The target is a helix-turn-helix type 11 domain-containing protein from a Clostridiaceae bacterium.

Target sequence: MNLSSMKYKIITTFKGTPTQKLLYGYMLDLDMEEVTLSFNKISRDLKLSRRAVIDNINKLCKLGIIRKIPRTGEDGGSLANKYKLM

Starting binder, a nanobody, numbered like the target sequentially from its first residue: QVQLVESGGGLVQAGGSLRLSCAASGFTSSIVSMHWYRQAPGKEREWVAAIIIIIGRIHYADSVKGRFTISRDNAKNTVYLQMNSLKPEDTAVYYCNVVYGESPDDPGSYWGQGTQVTVSA

Predicted structure:
């Protein structure tokens, strides 16, 4: 299934809110392996509050659609999180 | 009422194969995702494989990629984990996890009781 078809399935079939659909589609456009997310960048790109981004990413994680990657050895001061779109 | 029945675990020699099954019943709405996890003695539970139903994507942990294959029987709501080229480090209790629901705000997340896989040298 190509990217456009997956986005169409999200819009038409996924029972999430418009914000959650938008975030899911955003994640599809990123690297499919592991991605470092900047909540500030997502907030700017989608015109969502940083809190709305964080809360809805966590909800997508509960659905098993996104998996949070355990961190090993953080260099300190980094606010970026690693996630895998499933 | 939702039920998950796992099967297919057992004792096998290194290099051997096993096929795990997770039969899901009682679901009246769409399954969102199905996962396999494993937990070895003294270790944290680790994710192994996933199938995301709505967009048709399959993913594997690096440690099992190329050796394990997740698949689904659409007619039976059953997920399989074909495990080939088994190694002693694959020894663990394997758990099936099914996530179902109409909304991210109220998902159903269900776990099997686990099936033991033991791989001898």

Every structure here, and every gain, loss or absence of change in binding, is a computed estimate and not a laboratory measurement.

The first design carries the replacement V99A, in the third CDR loop. In the starting binder, Val99 packs against Leu63, on a helix of the target. The smaller side chain is predicted to strengthen binding, so this design becomes the template. Ala99 still rests on the target's Leu63, while elsewhere the binder's Ser33 now packs on Gly64, Ile54 on Lys9 and Pro107 on Lys59. A plausible reading is that a less bulky residue at 99 lets the neighboring loops settle closer to the target.

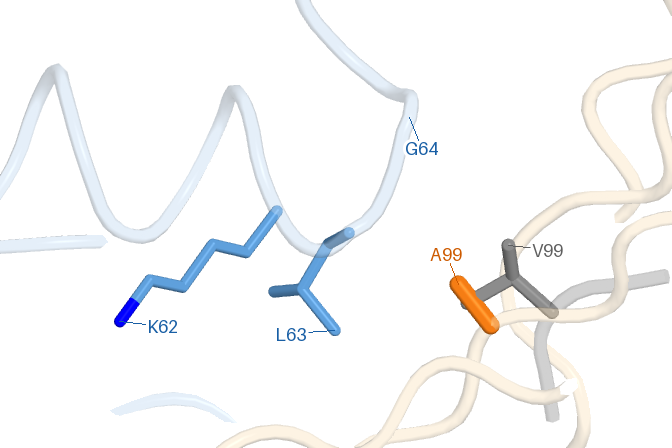
Close-up of V99A, with the old side chain in gray, the new one in orange and the target's Lys62, Leu63 and Gly64 in blue. Throughout, dashed lines are the polar contacts of just the one model drawn; the description keeps to bonds found in a majority of the models.

Two positions along the same loop, the next design makes the replacement G101H. Gly101 has no side chain to offer and only grazes the target's Lys15 and Leu63. The histidine is predicted to strengthen binding, and it is carried forward. His101 packs on Phe14, Lys15 and Leu63 of the target, probably because its aromatic ring supplies surface that glycine lacks. Around it, the binder's Ser30 gains a hydrogen bond to Lys15 and Asp105 packs on Thr17, although Ser33 loses its packing on Gly64 and His35 its hydrogen bond to that residue's backbone.

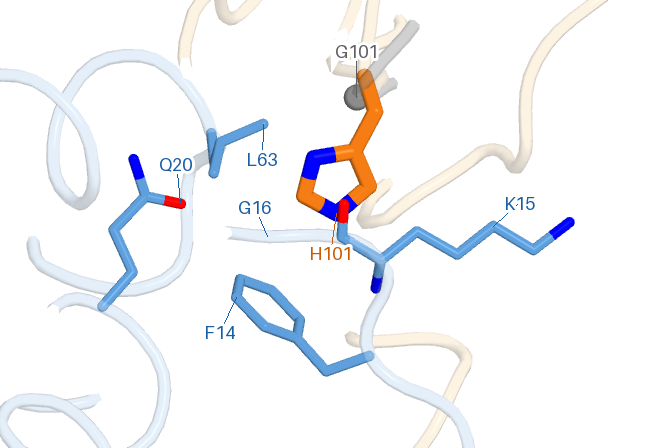
Close-up of G101H with the target's Phe14, Lys15, Gly16, Gln20 and Leu63.

With His101 in place, A99V puts valine back at position 99, where Ala99 packs on the target's Leu63. This replacement is predicted to weaken binding, and the template keeps its alanine. Val99 now makes only marginal contact with Leu63. The binder also loses the Ser30 hydrogen bond to Lys15, the packing of His35 on Gly64 and that of Trp47 on Arg67. As the extra bulk is unfavorable both with and without His101, the space at position 99 is probably tight.

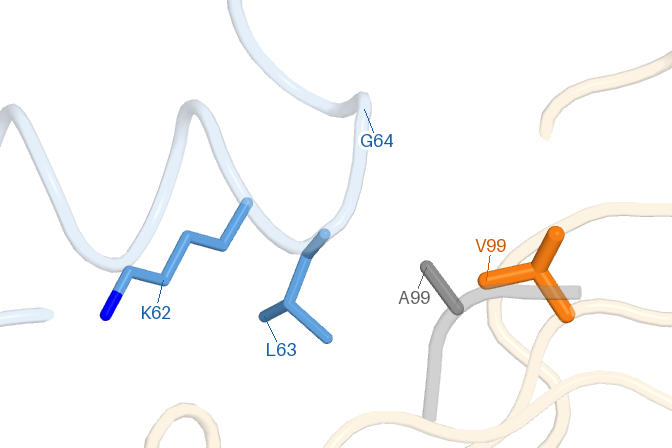
Close-up of A99V with the target's Lys62, Leu63 and Gly64.

The replacement S30Y lies in the first CDR loop. In the template, Ser30 both packs on the target's Lys15 and hydrogen-bonds to it. Binding is predicted to stay about the same, and the template does not change. Tyr30 keeps the packing on Lys15 but not the hydrogen bond, while Ser33 regains its packing on Gly64 and His35 its hydrogen bond to the Gly64 backbone. The larger aromatic surface may simply offset the lost polar contact.

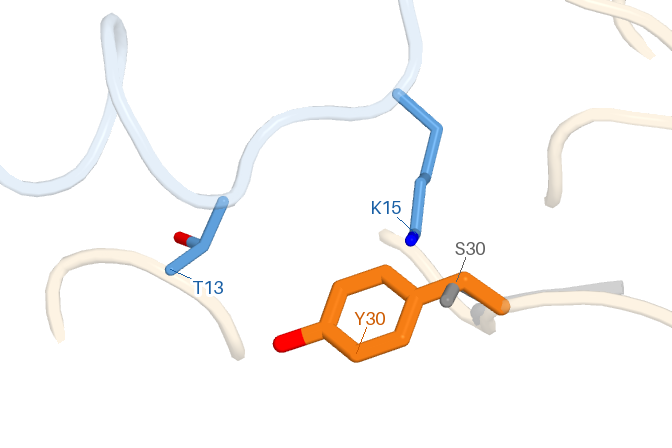
Close-up of S30Y with the target's Thr13 and Lys15.

Two replacements come together in the following design: I55T in the second CDR loop and Y100K in the third. Ile55 packs on the target's Met6, and Tyr100 only brushes Leu63. The pair is predicted to strengthen binding and becomes the new template. Yet the direct contacts hardly differ: Thr55 still packs on Met6, and Lys100 still only brushes Leu63. What changes lies nearby, where Ser29 takes over from Ser30 in hydrogen bonding to Lys15, and Ser33 and His35 recover their contacts with Gly64. These contacts do not show which replacement is responsible.

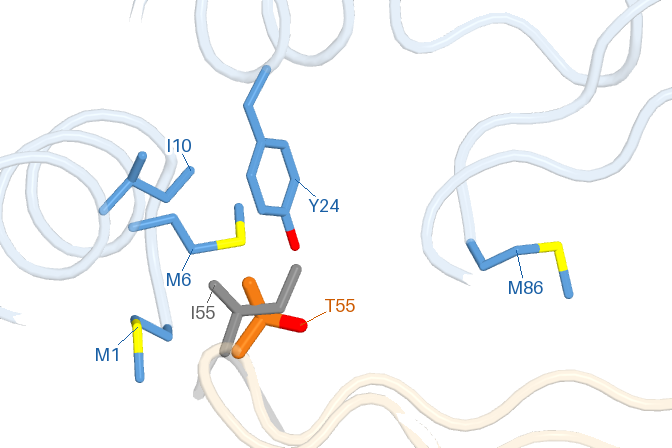
Close-up of I55T with the target's Met1, Met6, Ile10, Tyr24 and Met86.

S33Q replaces a small polar residue of the first CDR loop with a longer one. Ser33 hydrogen-bonds to the backbone of the target's Leu63 and packs on Gly64. The replacement is predicted to weaken binding severely, so Ser33 stays. The model no longer settles on a reliable arrangement of the two proteins, which leaves no new contacts to interpret. Glutamine is also polar, so its greater size is the likelier problem.

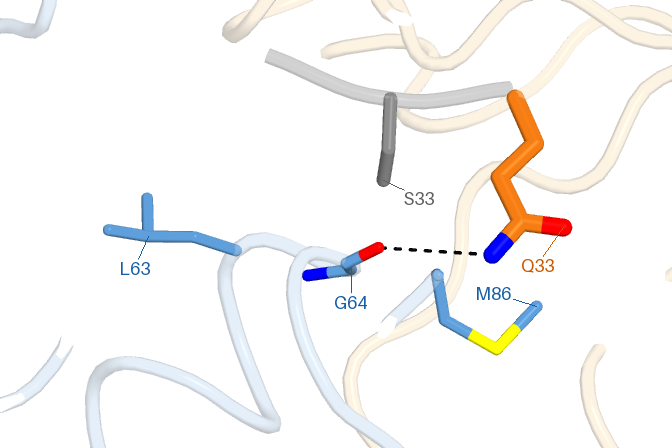
Close-up of S33Q with the target's Leu63, Gly64 and Met86.

In the second CDR loop, I52V trims one carbon from a side chain that packs on Met86, near the target's C-terminus. The design is predicted to weaken binding, and the template stands. Val52 touches both Ile65 and Met86, and Arg57 gains a hydrogen bond to the Met86 backbone. Against that, Ser29 loses its hydrogen bond to Lys15, Val32 its packing on Ile65 and Ile54 its packing on Lys9. The smaller side chain may fill its site less well, though the contacts at 52 alone would not have suggested a loss.

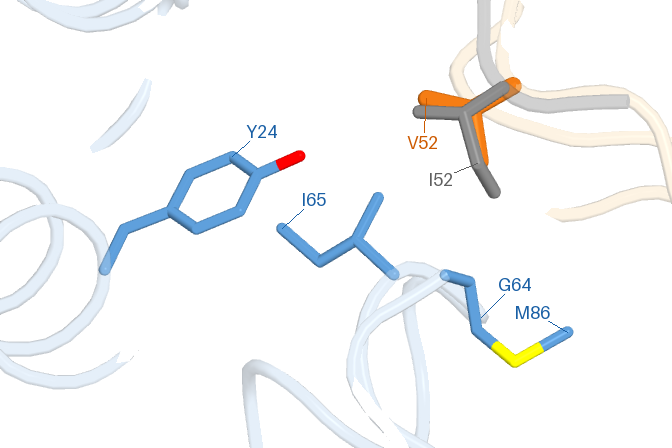
Close-up of I52V with the target's Tyr24, Gly64, Ile65 and Met86.

R57N also falls in the second CDR loop. Arg57 forms a salt bridge with the target's Asp31 and packs on Met86. Its replacement is predicted to weaken binding and is not kept. Asn57 has only slight contact with Met86 and none with Asp31, and the binder again loses Ser29's hydrogen bond to Lys15, Val32's packing on Ile65 and Ile54's on Lys9. Asparagine is shorter and uncharged, so it cannot replace the salt bridge, which probably accounts for at least part of the loss.

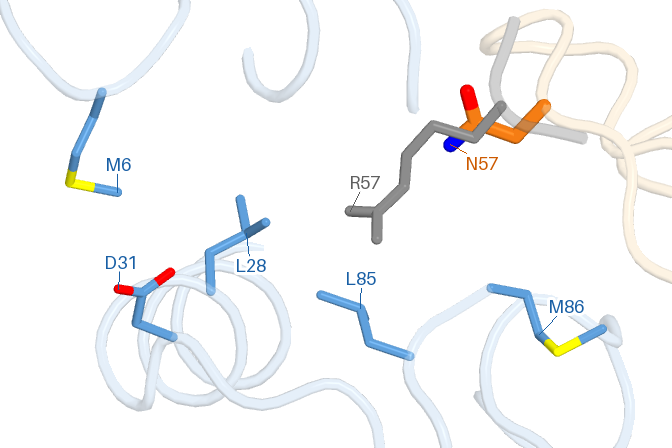
Close-up of R57N with the target's Met6, Leu28, Asp31, Leu85 and Met86.

At position 104 of the third CDR loop, the replacement is P104A. Pro104 packs on the target's Gly16, and its backbone hydrogen-bonds to Gln20. The predicted binding is essentially unchanged, and the template keeps its proline. Ala104 still packs on Gly16, but the hydrogen bond to Gln20 is gone. That bond therefore seems to contribute little, at least while the packing remains.

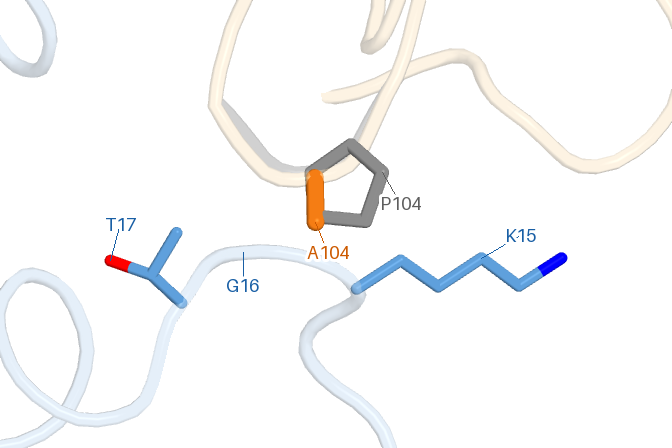
Close-up of P104A with the target's Lys15, Gly16 and Thr17.

D105V removes a negative charge from the neighboring position. Asp105 is well connected: it packs on the target's Thr17, hydrogen-bonds to Gln20, and meets Lys59 through both a salt bridge and a backbone hydrogen bond. Even so, the replacement is predicted to make little difference to binding, and the template remains as it was. Val105 keeps the packing on Thr17 and the backbone hydrogen bond to Lys59. These may be enough to compensate for the lost side-chain interactions.

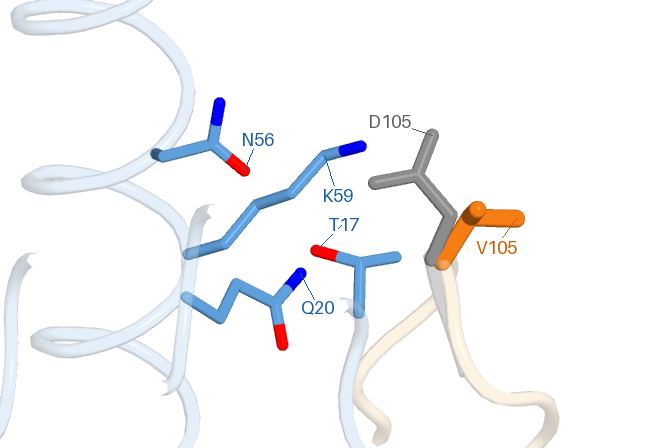
Close-up of D105V with the target's Thr17, Gln20, Asn56 and Lys59.

I54D changes the most deeply engaged residue of the second CDR loop. Ile54 packs on Lys9, Ile10, Thr13, Phe14 and Tyr24 of the target, and its backbone hydrogen-bonds to Lys9. The aspartate is predicted to weaken binding drastically, and the design is set aside. Asp54 keeps only faint contact with Thr13, Phe14 and Lys15. Arg57 also gives up its salt bridge with Asp31, though it gains packing on Met6 and a hydrogen bond to the Met86 backbone. A charged group is a poor match for a largely nonpolar site, which likely explains much of the damage.

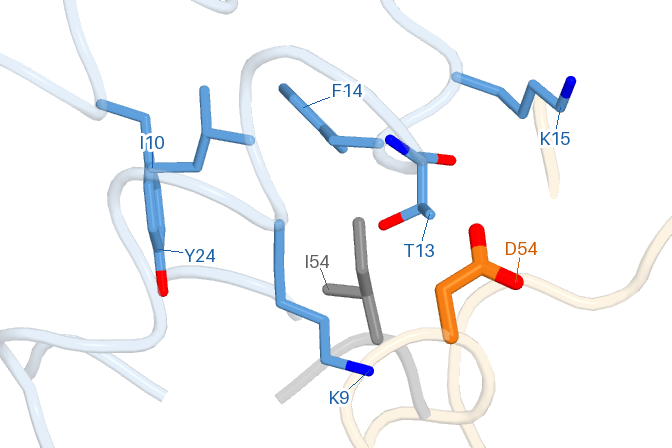
Close-up of I54D with the target's Lys9, Ile10, Thr13, Phe14, Lys15 and Tyr24.

T55I restores isoleucine at position 55 while Lys100 stays in place. Thr55 packs on the target's Met6. Binding is predicted to be about the same, and the template retains threonine. Ile55 makes the same contact with Met6, so either side chain appears to serve here. This also bears on the earlier pair: its predicted gain probably depends on Y100K, although that replacement has not been modeled alone.

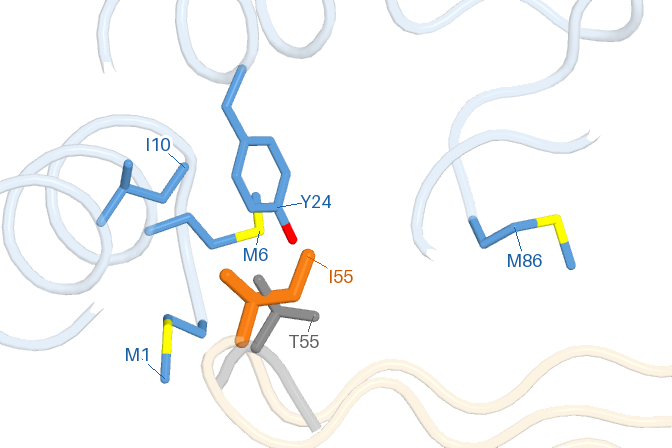
Close-up of T55I with the target's Met1, Met6, Ile10, Tyr24 and Met86.

A second replacement at position 57, R57Y, substitutes an aromatic ring for the arginine that pairs with the target's Asp31 and packs on Met86. It is predicted to weaken binding greatly, and Arg57 is retained. Tyr57 packs on Met6 instead, and His59 gains a hydrogen bond to the Met86 backbone. Gone are the salt bridge, Ser29's hydrogen bond to Lys15, Val32's packing on Ile65 and Asp105's hydrogen bond to Gln20. As with asparagine, the missing positive charge is a likely cause, and the added ring does not make up for it.

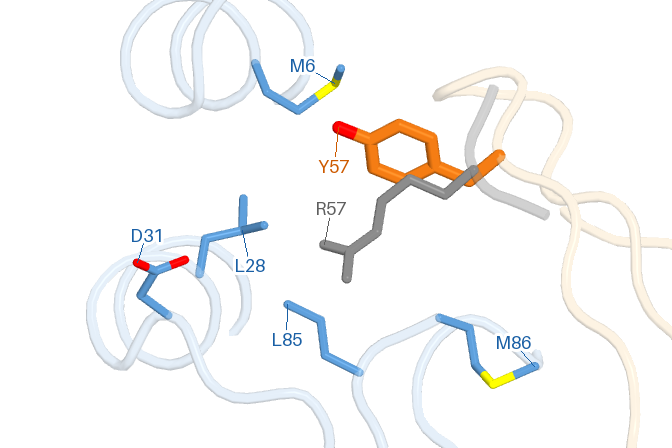
Close-up of R57Y with the target's Met6, Leu28, Asp31, Leu85 and Met86.

S29L returns to the first CDR loop, where Ser29 hydrogen-bonds to the target's Lys15 through both its backbone and its side chain. Predicted binding barely moves, and the template is left alone. Leu29 has no lasting contact with the target. The hydrogen bonds to Lys15 thus appear dispensable, perhaps because they sit at the margin of the interface.

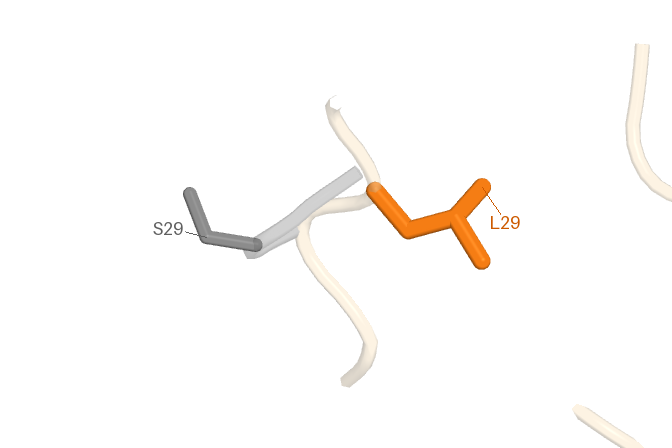
Close-up of S29L, with the old binder laid onto the new pose; no target residue is close enough to be drawn.

D105S tests a small polar residue where Asp105 packs on Thr17, hydrogen-bonds to Gln20 and pairs with Lys59 of the target. Binding is again predicted to hold about level, so aspartate stays in the template. Ser105 keeps only the backbone hydrogen bond to Lys59, and Ser29 loses its hydrogen bond to Lys15. Valine and serine both preserve that backbone contact, which may matter more than the charge.

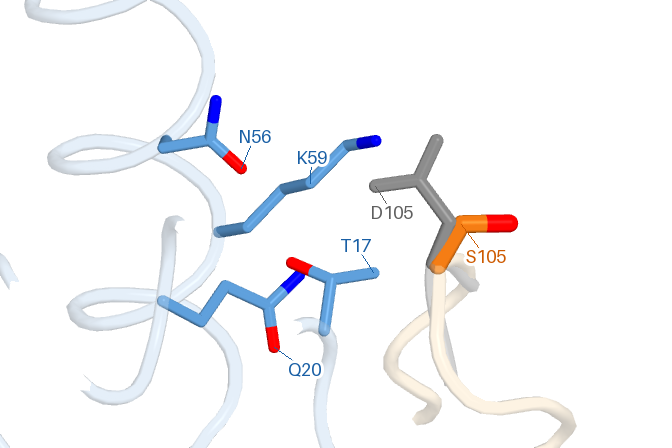
Close-up of D105S with the target's Thr17, Gln20, Asn56 and Lys59.

Another design combines S30D in the first CDR loop with I52L in the second. Ser30 now only skims the target's Lys15, whereas Ile52 packs on Met86. Together the replacements are predicted to weaken binding severely, and neither is adopted. The model gives no dependable placement for the complex, so there are no new contacts to compare. A negative charge near Lys15 would not be expected to hurt on charge grounds alone, and the two effects cannot be separated.

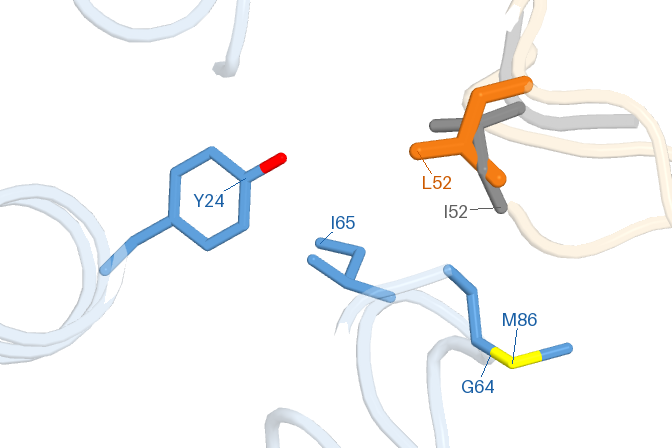
Close-up of I52L with the target's Tyr24, Gly64, Ile65 and Met86.

The best design overall is therefore the template that combines V99A, G101H, I55T and Y100K, and it is predicted to bind much more strongly than the starting nanobody.

Best design: QVQLVESGGGLVQAGGSLRLSCAASGFTSSIVSMHWYRQAPGKEREWVAAIIIITGRIHYADSVKGRFTISRDNAKNTVYLQMNSLKPEDTAVYYCNVAKHESPDDPGSYWGQGTQVTVSA

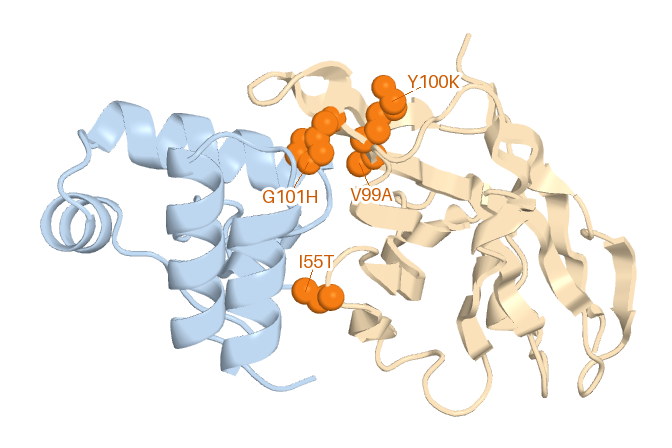
The whole final complex, with the target in pale blue, the binder in pale orange and the side chains that differ from the start as orange spheres.

The predictions favor a binder that reaches this target with all three CDR loops. In the second loop, position 54 needs a nonpolar side chain for the site formed by the target's Lys9, Ile10, Thr13, Phe14 and Tyr24, and a negative charge there should be avoided. Position 52 favors isoleucine against Met86: valine is predicted to be weaker, while leucine has been seen only alongside S30D and remains unresolved. Position 57 calls for arginine, which can pair with Asp31 and pack on Met86; neither asparagine nor tyrosine is an adequate substitute.

In the first loop, position 33 suits a small polar residue such as serine, next to Leu63 and Gly64, and the longer glutamine is best avoided. In the third loop, position 99 favors alanine over valine against Leu63, whereas position 101 benefits from the aromatic surface of histidine over Phe14, Lys15 and Leu63. Lysine at position 100 may help, but the evidence is indirect.

Other positions look more forgiving. Threonine and isoleucine are predicted to perform alike at 55, and single replacements at 29, 104 and 105 change little, even when hydrogen bonds or a salt bridge disappear. Position 30 accepts tyrosine, while aspartate there is untested by itself. On this target, then, the predictions reward a good nonpolar fit, small residues where space is short and a positive charge facing Asp31, more than they reward polar contacts for their own sake.